# Side-chain swaps in a minibinder against a GNAT family N-acetyltransferase

A leucine on a surface strand lay amid the site studied on this target, a GNAT family N-acetyltransferase from Actinomycetes. Phenylalanines, prolines and acidic residues surrounded it, and the binder was a helical protein of 89 residues.

Target sequence: METQVNVPAEAARDNAAWCDLMCRAHGRPGTFTGRAWTNPVRTPPFYPDAVTLSPEATAADVLGRIDAGAGATVKDSFAVLDLPGFDVLFEAQWIHRAAPEPAGAPWEVVRDPATLAEWEQACFGGETTGLFPPALLTEATIVYGRSGGAVLTATGPAVGVSNVFGADLDATWADALATAAALFPGRPLVGYETDPEPALHHGFTPIGPLRVWLHP

Starting binder: KLTYSQIQLLKFLFRFFMKLIRNNKKFKKALKELLDEDEEVAEEYEELKKMFKDFLKNPDKFSEDDYEEILSIFLDFVKKIRKKIEDEQ

Backbone model:
């Protein structure tokens, strides 16, 4: 009962904090309000200009606080917005699971710039360079191993799992859970996926939709 | 001649699309079915790929009109794919 109250809002806040960390690593910190995280300056690729934090957030809570022209992206964490002039880029599901049990094959924490560059190449299929700057290494938990990698964020009661990649997603999710259990024992996990099915096979459940809007 | 923001958006959209095709089996399946079902959609897809390839090779040769055309075609295509996935759920 109590574990499900506002879990999507918790996931959204953790994700917004991760987005803000990425923006800070690029010298572009954003601003939190009760209803949204927003950045008035265009954010890095793959990172939204806004993340809503409440199902009561409106277009007005967002559009006046960002560079809302061509290229703006808004993460509509509760899939409730109507943004005139924007198109839906993708939809996804927030996912949640109870704290994973300890297991024997956790990934390693990335601690040096060369390994971070390798991680980025693996995560983004070689499509980006310098998207994850070395400044992240002091504040982010970026994890990597043979079966893939992820980012783990612990800004609230649950640990956020994002940027999950790997060639064999079954092995990837098993090792992501082992890593989360090792680094953040006893903590439930949240995240989102456009195709949640691999995660669902590893004990996650969908807990609500989200939508990312793009202004063309 | 495009702004920095416009260039970065088109690069992002290409990367985003490639990541979806690579990592999302439902998206990949829906795309294949759309291409198999409709010759005009398949032609549009080939044109879209060519436009992105040309853009990545020579972004300086792209105009504001080219930018609007690529975005429109891309977003319409993503919408078709999402609807295909939705209809099969």
């Amino acid at each position: 009962m109590e574990t499900q109250v506002n879990v999507p809002a918790e996931a959204a806040r953790d994700n917004a904090a991760w987005c803000d960390l990425m923006c800070r690593a690029h010298g572009r910190p954003g601003t939190f309000t009760g209803r949204a995280w927003t950045n008035p300056v265009r954010t890095p690729p793959f990172y939204p200009d806004a993340v809503t934090l409440s199902p009561e957030a409106t277009a007005a809570d967002v559009l006046g606080r960002i560079d809302a022209g061509a290229g703006a992206t808004v993460k509509d964490s509760f899939a409730v917005l109507d943004l005139p002039g924007f198109d839906v880029l993708f939809e996804a599901q927030w996912i949640h699971r109870a704290a994973p049990e300890p297991a024997g094959a956790p990934w390693e924490v990335v601690r040096d710039p060369a390994t971070l560059a390798e991680w980025e190449q693996a995560c983004f299929g070689g499509e980006t360079t310098g998207l994850f700057p070395p400044a992240l290494l002091t504040e982010a938990t970026i994890v990597y191993g043979r079966s893939g990698g992820a980012v783990l964020t612990a800004t609230g009661p649950a640990v956020g799992v994002s940027n999950v990649f790997g060639a064999d997603l079954d092995a990837t999710w098993a090792d992501a859970l082992a890593t989360a259990a090792a680094l953040f024992p006893g903590r439930p996990l949240v995240g989102y996926e456009t195709d949640p099915e691999p995660a669902l096979h590893h004990g996650f459940t969908p807990i609500g939709p989200l939508r990312v809007w793009l202004h063309p | 001649k495009l702004t920095y923001s416009q260039i970065q958006l088109l690069k992002f959209l290409f990367r985003f699309f490639m990541k979806l095709i690579r990592n999302n089996k439902k998206f990949k399946k829906a795309l294949k079915e759309l291409l198999d079902e409709d010759e005009e959609v398949a032609e549009e897809y080939e044109e879209l790929k060519k436009m992105f390839k040309d853009f990545l090779k020579n972004p300086d040769k792209f105009s504001e009109d080219d930018y609007e055309e690529i975005l429109s075609i891309f977003l319409d295509f993503v919408k078709k794919i999402r609807k295909k996935i939705e209809d099969e759920q």

All structures and binding effects described here came from computational prediction, with none measured at the bench.

At the start, the binder's first helix set Phe12 and Phe16 against that leucine, target Leu89, while its fourth helix met target Asp87, Val88 and Pro216. Each mutant was compared with the parent sequence, meaning the best design up to that point. All swaps were in the binder.

## Arg15Val and Leu71Val

Valine went in place of both Arg15 and Leu71. In the first helix, Arg15 had touched target Phe46 and hydrogen-bonded to the backbone of target Glu127; in the fourth, Leu71 had rested on target Pro216.

The mutant ranked far higher and became the parent sequence. Both valines kept those neighbours, though the hydrogen bond disappeared, and binder Arg82 gained one to the backbone of target Leu89. Compact nonpolar side chains may have fitted more easily at one or both positions.

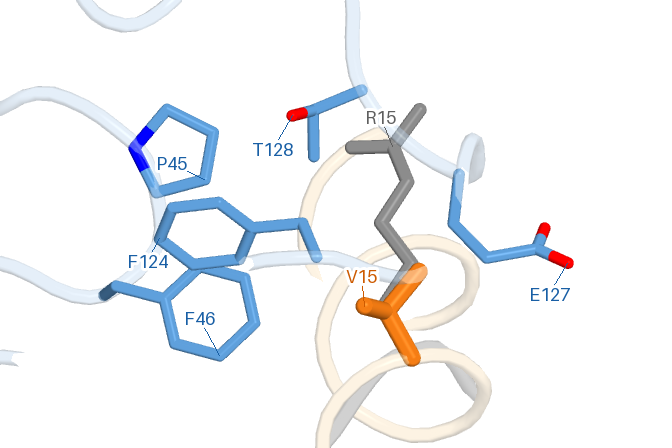
Valine (orange) in place of Arg15 (gray), with target residues including Phe46 and Glu127 in blue. Dashes in these pictures mark polar contacts in a single prediction; the description keeps to bonds found in a majority of the models.

## Lys11Arg, Phe16Met and Asn23Arg

The first helix received arginine in place of Lys11 and Asn23, and methionine in place of Phe16. Lys11 had lacked a steady partner, Asn23 had grazed target Leu169, and Phe16 had contacted target Phe46, Leu89 and Phe90.

This combination came out ahead in the prediction and was carried forward. Arg11 formed a salt bridge with target Glu127, Met16 lay against target Leu89 and Phe90, and Arg23 settled on target Leu169. Charge pairing, flexible packing and longer reach could each have contributed.

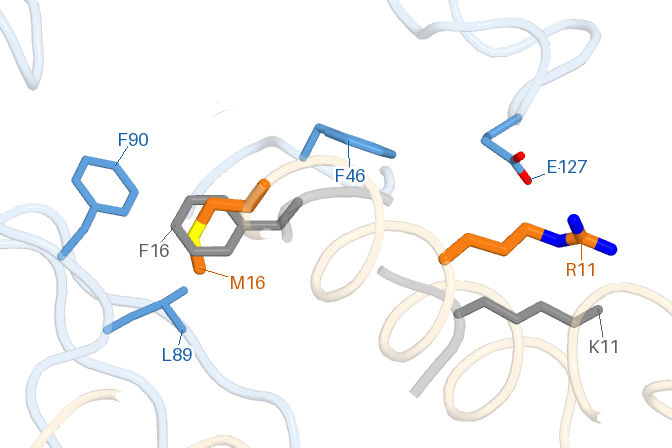
Methionine in place of Phe16 and arginine in place of Lys11, with target Phe46, Leu89, Phe90 and Glu127.

## Arg11His, Leu75Phe and Arg82Phe

Histidine went in place of Arg11, the partner of target Glu127, and phenylalanine in place of Leu75 and Arg82 in the fourth helix. Leu75 had touched target Asp87, Leu214 and Pro216; Arg82 had met target Val88 and paired with Glu91.

The result scored far below the parent sequence. Both salt bridges vanished and the binder shifted, with His11 bonding to the target's Glu127 backbone, Phe75 adding target Leu89 and Phe82 meeting target Phe90. Lost charge pairs or added bulk may have been responsible.

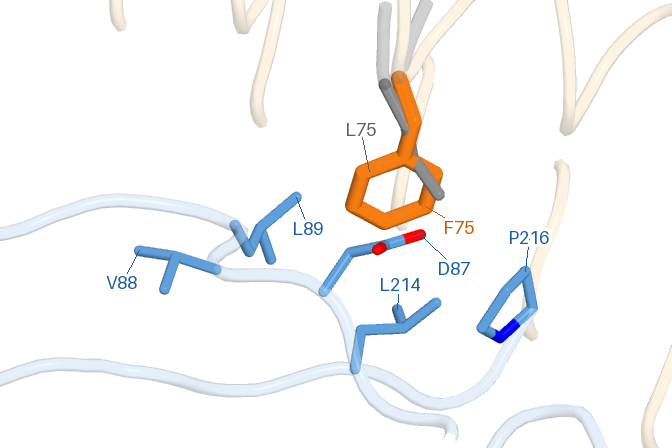
Phenylalanine in place of Leu75, with target Asp87, Leu89, Leu214 and Pro216.

## Asn24His and Val71Met

This mutant had histidine in place of Asn24, a loop residue touching target Asp195 and bonded to the Thr194 backbone, and methionine in place of Val71, beside target Pro216.

It ranked lower. Both new residues kept those contacts, but binder Phe74 lost target Leu89 and binder Leu75 lost target Leu214. The longer methionine perhaps nudged the fourth helix away.

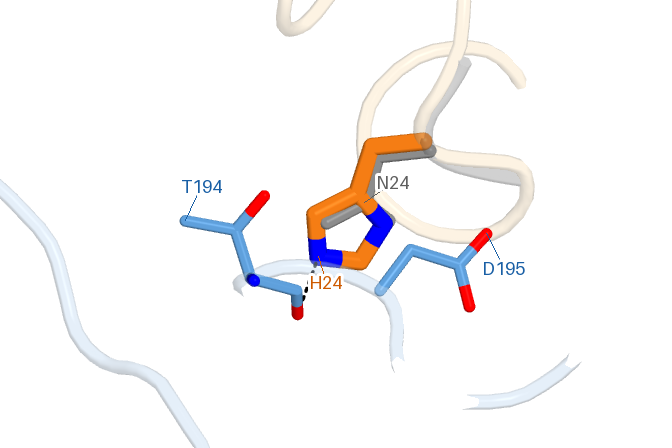
Histidine in place of Asn24, with target Thr194 and Asp195.

## Lys25Pro and Leu56Val

Proline stood in place of Lys25, whose backbone in the second helix had hydrogen-bonded to target Asp195. Valine stood in place of Leu56, which had reached target Glu127 from the third helix.

A much weaker binder was expected. Pro25 still touched Asp195, but proline has no backbone amide hydrogen to donate. Val56 made no steady contact, and binder Arg11 lost its salt bridge. Either swap could explain the drop.

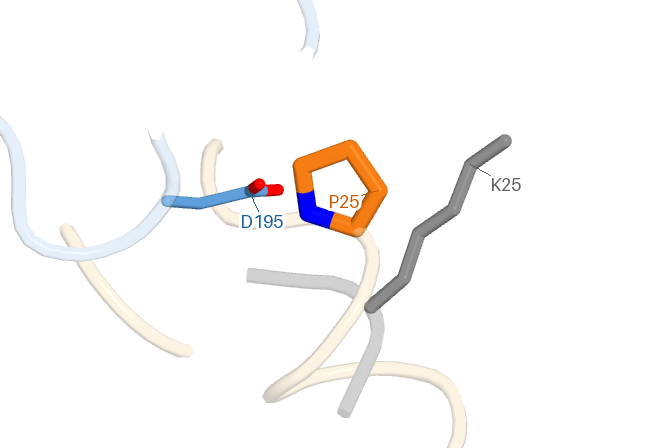
Proline in place of Lys25, with target Asp195.

## Met16Ser and Lys25Asn

Serine was put in place of Met16, which had covered target Leu89 and Phe90, and asparagine in place of Lys25, the backbone partner of target Asp195.

The pair came out far behind in the prediction. The binder could not be placed reliably, leaving no contacts to interpret. A small polar serine would plausibly cover that hydrophobic patch poorly.

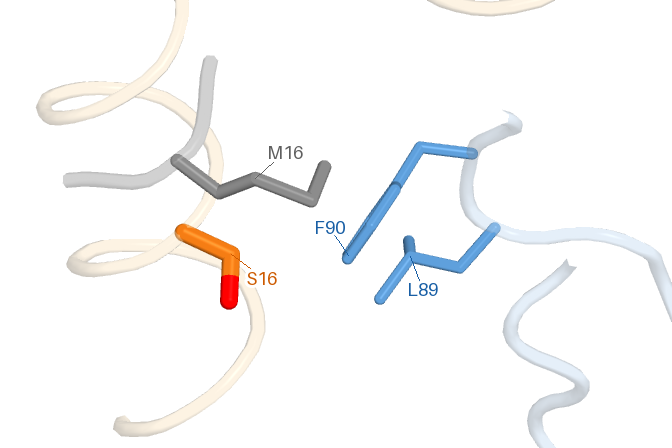
Serine in place of Met16, with target Leu89 and Phe90.

## Leu20His and Val78Lys

The swaps were histidine in place of Leu20, on the first helix against target Thr194, and lysine in place of Val78, which had brushed target Val88 and Leu89 from the fourth.

Together they were expected to hurt greatly. His20 stayed on Thr194 and Lys78 bonded to the Leu89 backbone, but binder Leu13 and Phe74 both left Leu89. A charge beside this nonpolar cluster may have disrupted it.

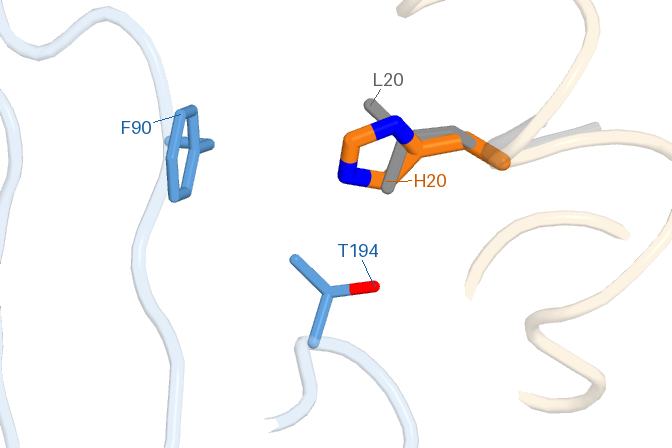
Histidine in place of Leu20, with target Phe90 and Thr194.

## Phe12Val and Asp36Lys

Valine went in place of Phe12, which had spanned target Phe46 and Leu89, and lysine in place of Asp36, a second-helix residue without steady target contact.

The mutant ranked about level with the parent sequence, which was retained. Val12 touched target Pro45 and Phe46 but no longer Leu89, and Lys36 found no partner. An aromatic ring at position 12 was apparently dispensable.

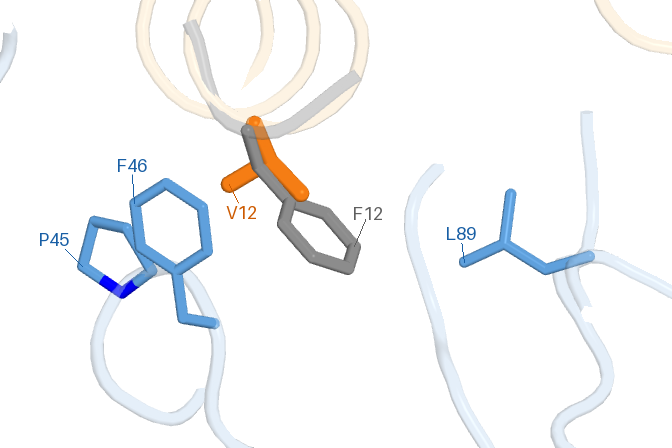
Valine in place of Phe12, with target Pro45, Phe46 and Leu89.

## Phe12Leu and Leu75Lys

Here leucine stood in place of Phe12, the neighbour of target Phe46 and Leu89, and lysine in place of Leu75, which had nestled among target Asp87, Leu214 and Pro216.

This design scored far below the parent sequence, and its position on the target was uncertain. Since valine had been tolerated at position 12, burying a charge at 75 seemed the likelier cause.

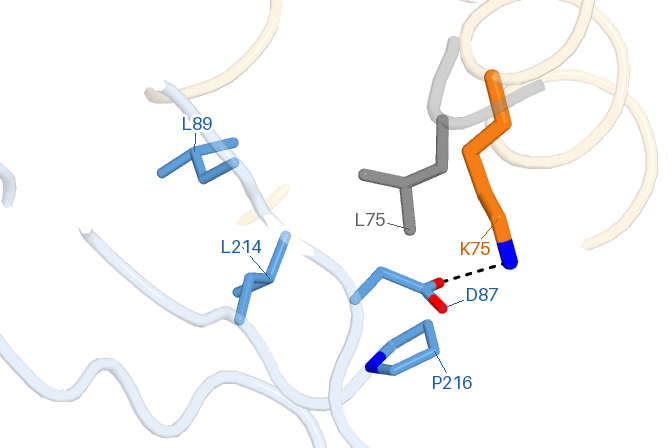
Lysine in place of Leu75, with target Asp87, Leu89, Leu214 and Pro216.

## Ile7Val and Asn24Tyr

Valine went in place of Ile7, a first-helix residue with no lasting target contact, and tyrosine in place of Asn24, which had met target Thr194 and Asp195.

The mutant ranked far lower. Val7 stayed unengaged, while Tyr24 touched Asp195 without bonding to Thr194. Binder Lys25 lost its bond to Asp195, and binder Arg82 its salt bridge. The large ring may have unsettled the loop.

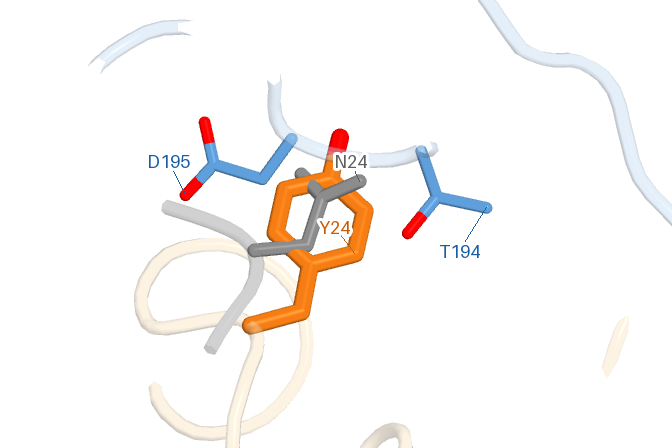
Tyrosine in place of Asn24, with target Thr194 and Asp195.

## Phe12Tyr and Leu56Ala

This mutant carried tyrosine in place of Phe12, against target Phe46 and Leu89, and alanine in place of Leu56, against target Glu127.

It was expected to be a weaker binder. Tyr12 kept both partners, but Ala56 hardly reached Glu127 and binder Arg11 lost its salt bridge there. Reduced support around Glu127 was a possible cause, as was the added hydroxyl.

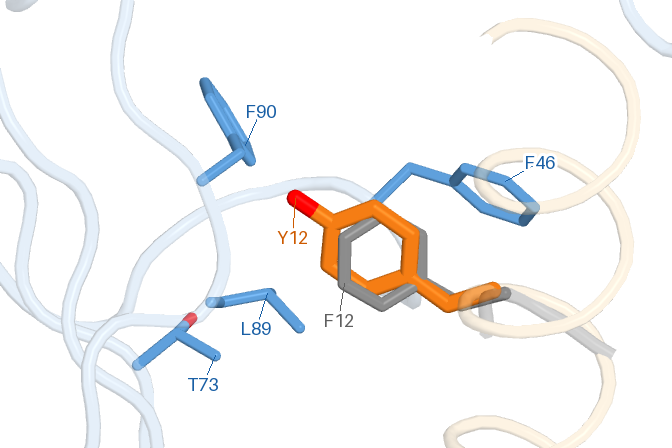
Tyrosine in place of Phe12, with target Phe46, Thr73, Leu89 and Phe90.

## Arg11Asn, Met16Leu and Leu56Asn

Asparagine went in place of Arg11 and Leu56, both partners of target Glu127, and leucine in place of Met16, which had lain on target Leu89 and Phe90.

In the prediction, the trio came out behind. The salt bridge was gone, Asn11 and Asn56 only skimmed the target, and Leu16 kept Leu89 but missed Phe90. Shorter reach at either patch probably mattered.

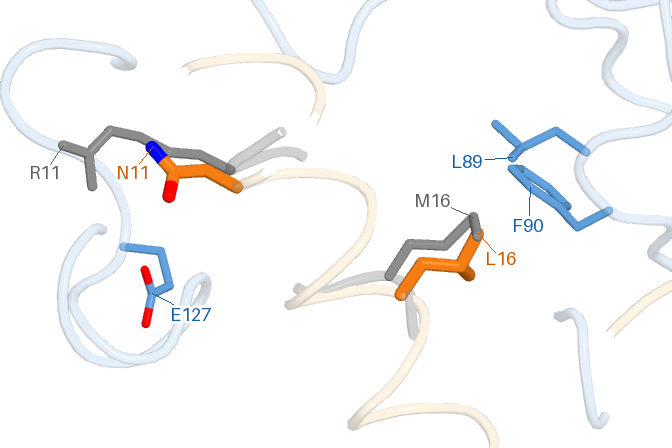
Leucine in place of Met16 and asparagine in place of Arg11, with target Leu89, Phe90 and Glu127.

## Phe12Glu, Lys19Arg and Leu75Gly

The swaps were glutamate in place of Phe12, arginine in place of Lys19 and glycine in place of Leu75. On the target, Phe12 had touched Phe46 and Leu89, Lys19 had bonded to the Cys123 backbone, and Leu75 had met Asp87, Leu214 and Pro216.

The mutant ranked far lower, with no dependable binding geometry. Removing nonpolar side chains from both main contact helices was the likely reason, and glycine also tends to destabilize helices.

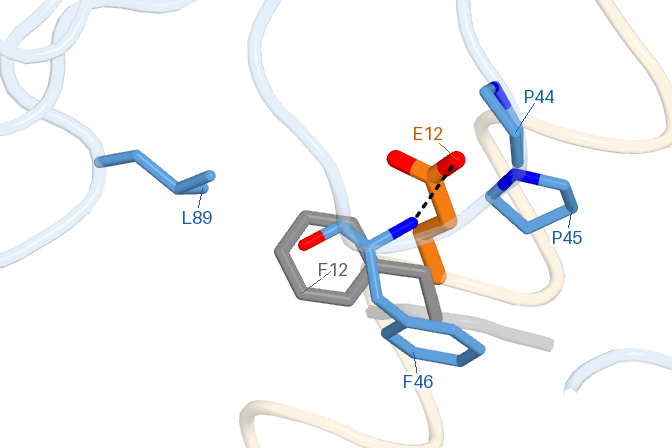
Glutamate in place of Phe12, with target Pro45, Phe46 and Leu89.

## Asn24Tyr, Glu44Lys and Lys61Ser

Tyrosine in place of Asn24, the partner of target Thr194 and Asp195, came with lysine in place of Glu44 in the third helix and serine in place of Lys61 in a loop. Neither of those two had steadily touched the target.

The design scored below the parent sequence. Tyr24 again kept only Asp195, Lys44 and Ser61 made no steady contact, and binder Arg11 and Arg82 lost their salt bridges. Suspicion fell on tyrosine again, though it was never tested alone.

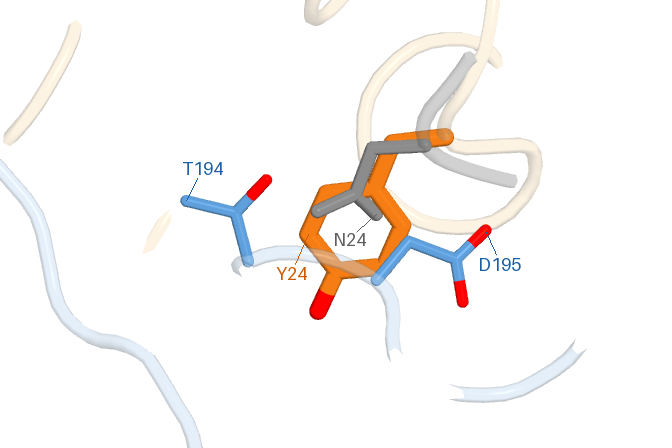
Tyrosine in place of Asn24, with target Thr194 and Asp195.

## Gln8Asp and Leu20Glu

The first helix received aspartate in place of Gln8, which had touched target Pro45, and glutamate in place of Leu20, which had leaned on target Thr194.

These swaps were expected to help and were kept. Asp8 stayed on Pro45, and Glu20 added a hydrogen bond to Thr194 while still lying against it. Binder Arg23 gained a salt bridge with target Glu193 and a bond to the Val164 backbone. This polar network may have outweighed the loss of binder Asn24's hydrogen bond and Arg82's salt bridge.

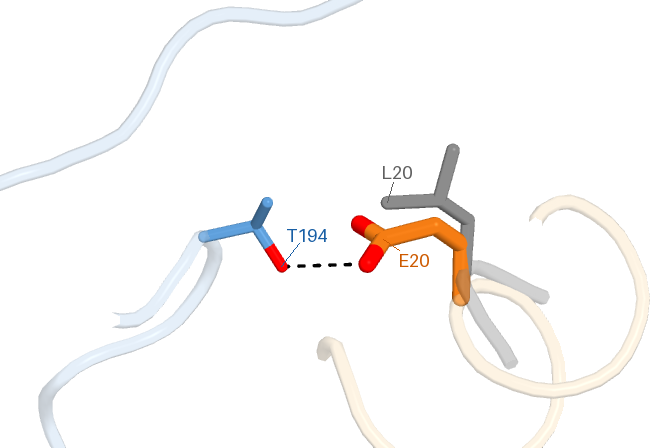
Glutamate in place of Leu20, with target Thr194.

## The resulting design and the target's preferences

That mutant was the best overall and ranked far higher than the start. It carried Asp8, Arg11, Val15, Met16, Glu20, Arg23 and Val71.

Final binder: KLTYSQIDLLRFLFVMFMKEIRRNKKFKKALKELLDEDEEVAEEYEELKKMFKDFLKNPDKFSEDDYEEIVSIFLDFVKKIRKKIEDEQ

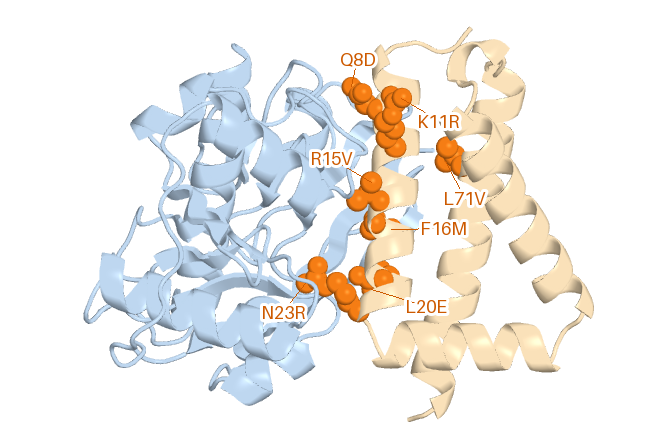
The final complex, with the target pale blue, the binder pale orange and the changed side chains as orange spheres.

Because swaps always came in groups, single-position preferences remained inferences. The predictions favored nonpolar cover for target Leu89 from binder positions 12, 13, 16, 74 and 75. Methionine at 16 also reached target Phe90, leucine suited 75, and either phenylalanine or valine served at 12. Compact valines at 15 and 71 suited target Phe46 and Pro216, respectively.

Around that core, the predictions favored glutamate at 20 for target Thr194, arginine at 23 for target Glu193, and asparagine at 24 with a free backbone amide at 25 for target Asp195. Leucine at 56 and arginine at 11 and 82 were also preferred, although neither arginine's salt bridge appeared in the final interface.

The changes to avoid were those seen in lower-ranked mutants: lysine at 75 or 78, glycine at 75, glutamate at 12, serine at 16, rings at 24, 75 or 82, proline at 25, and smaller side chains at 56.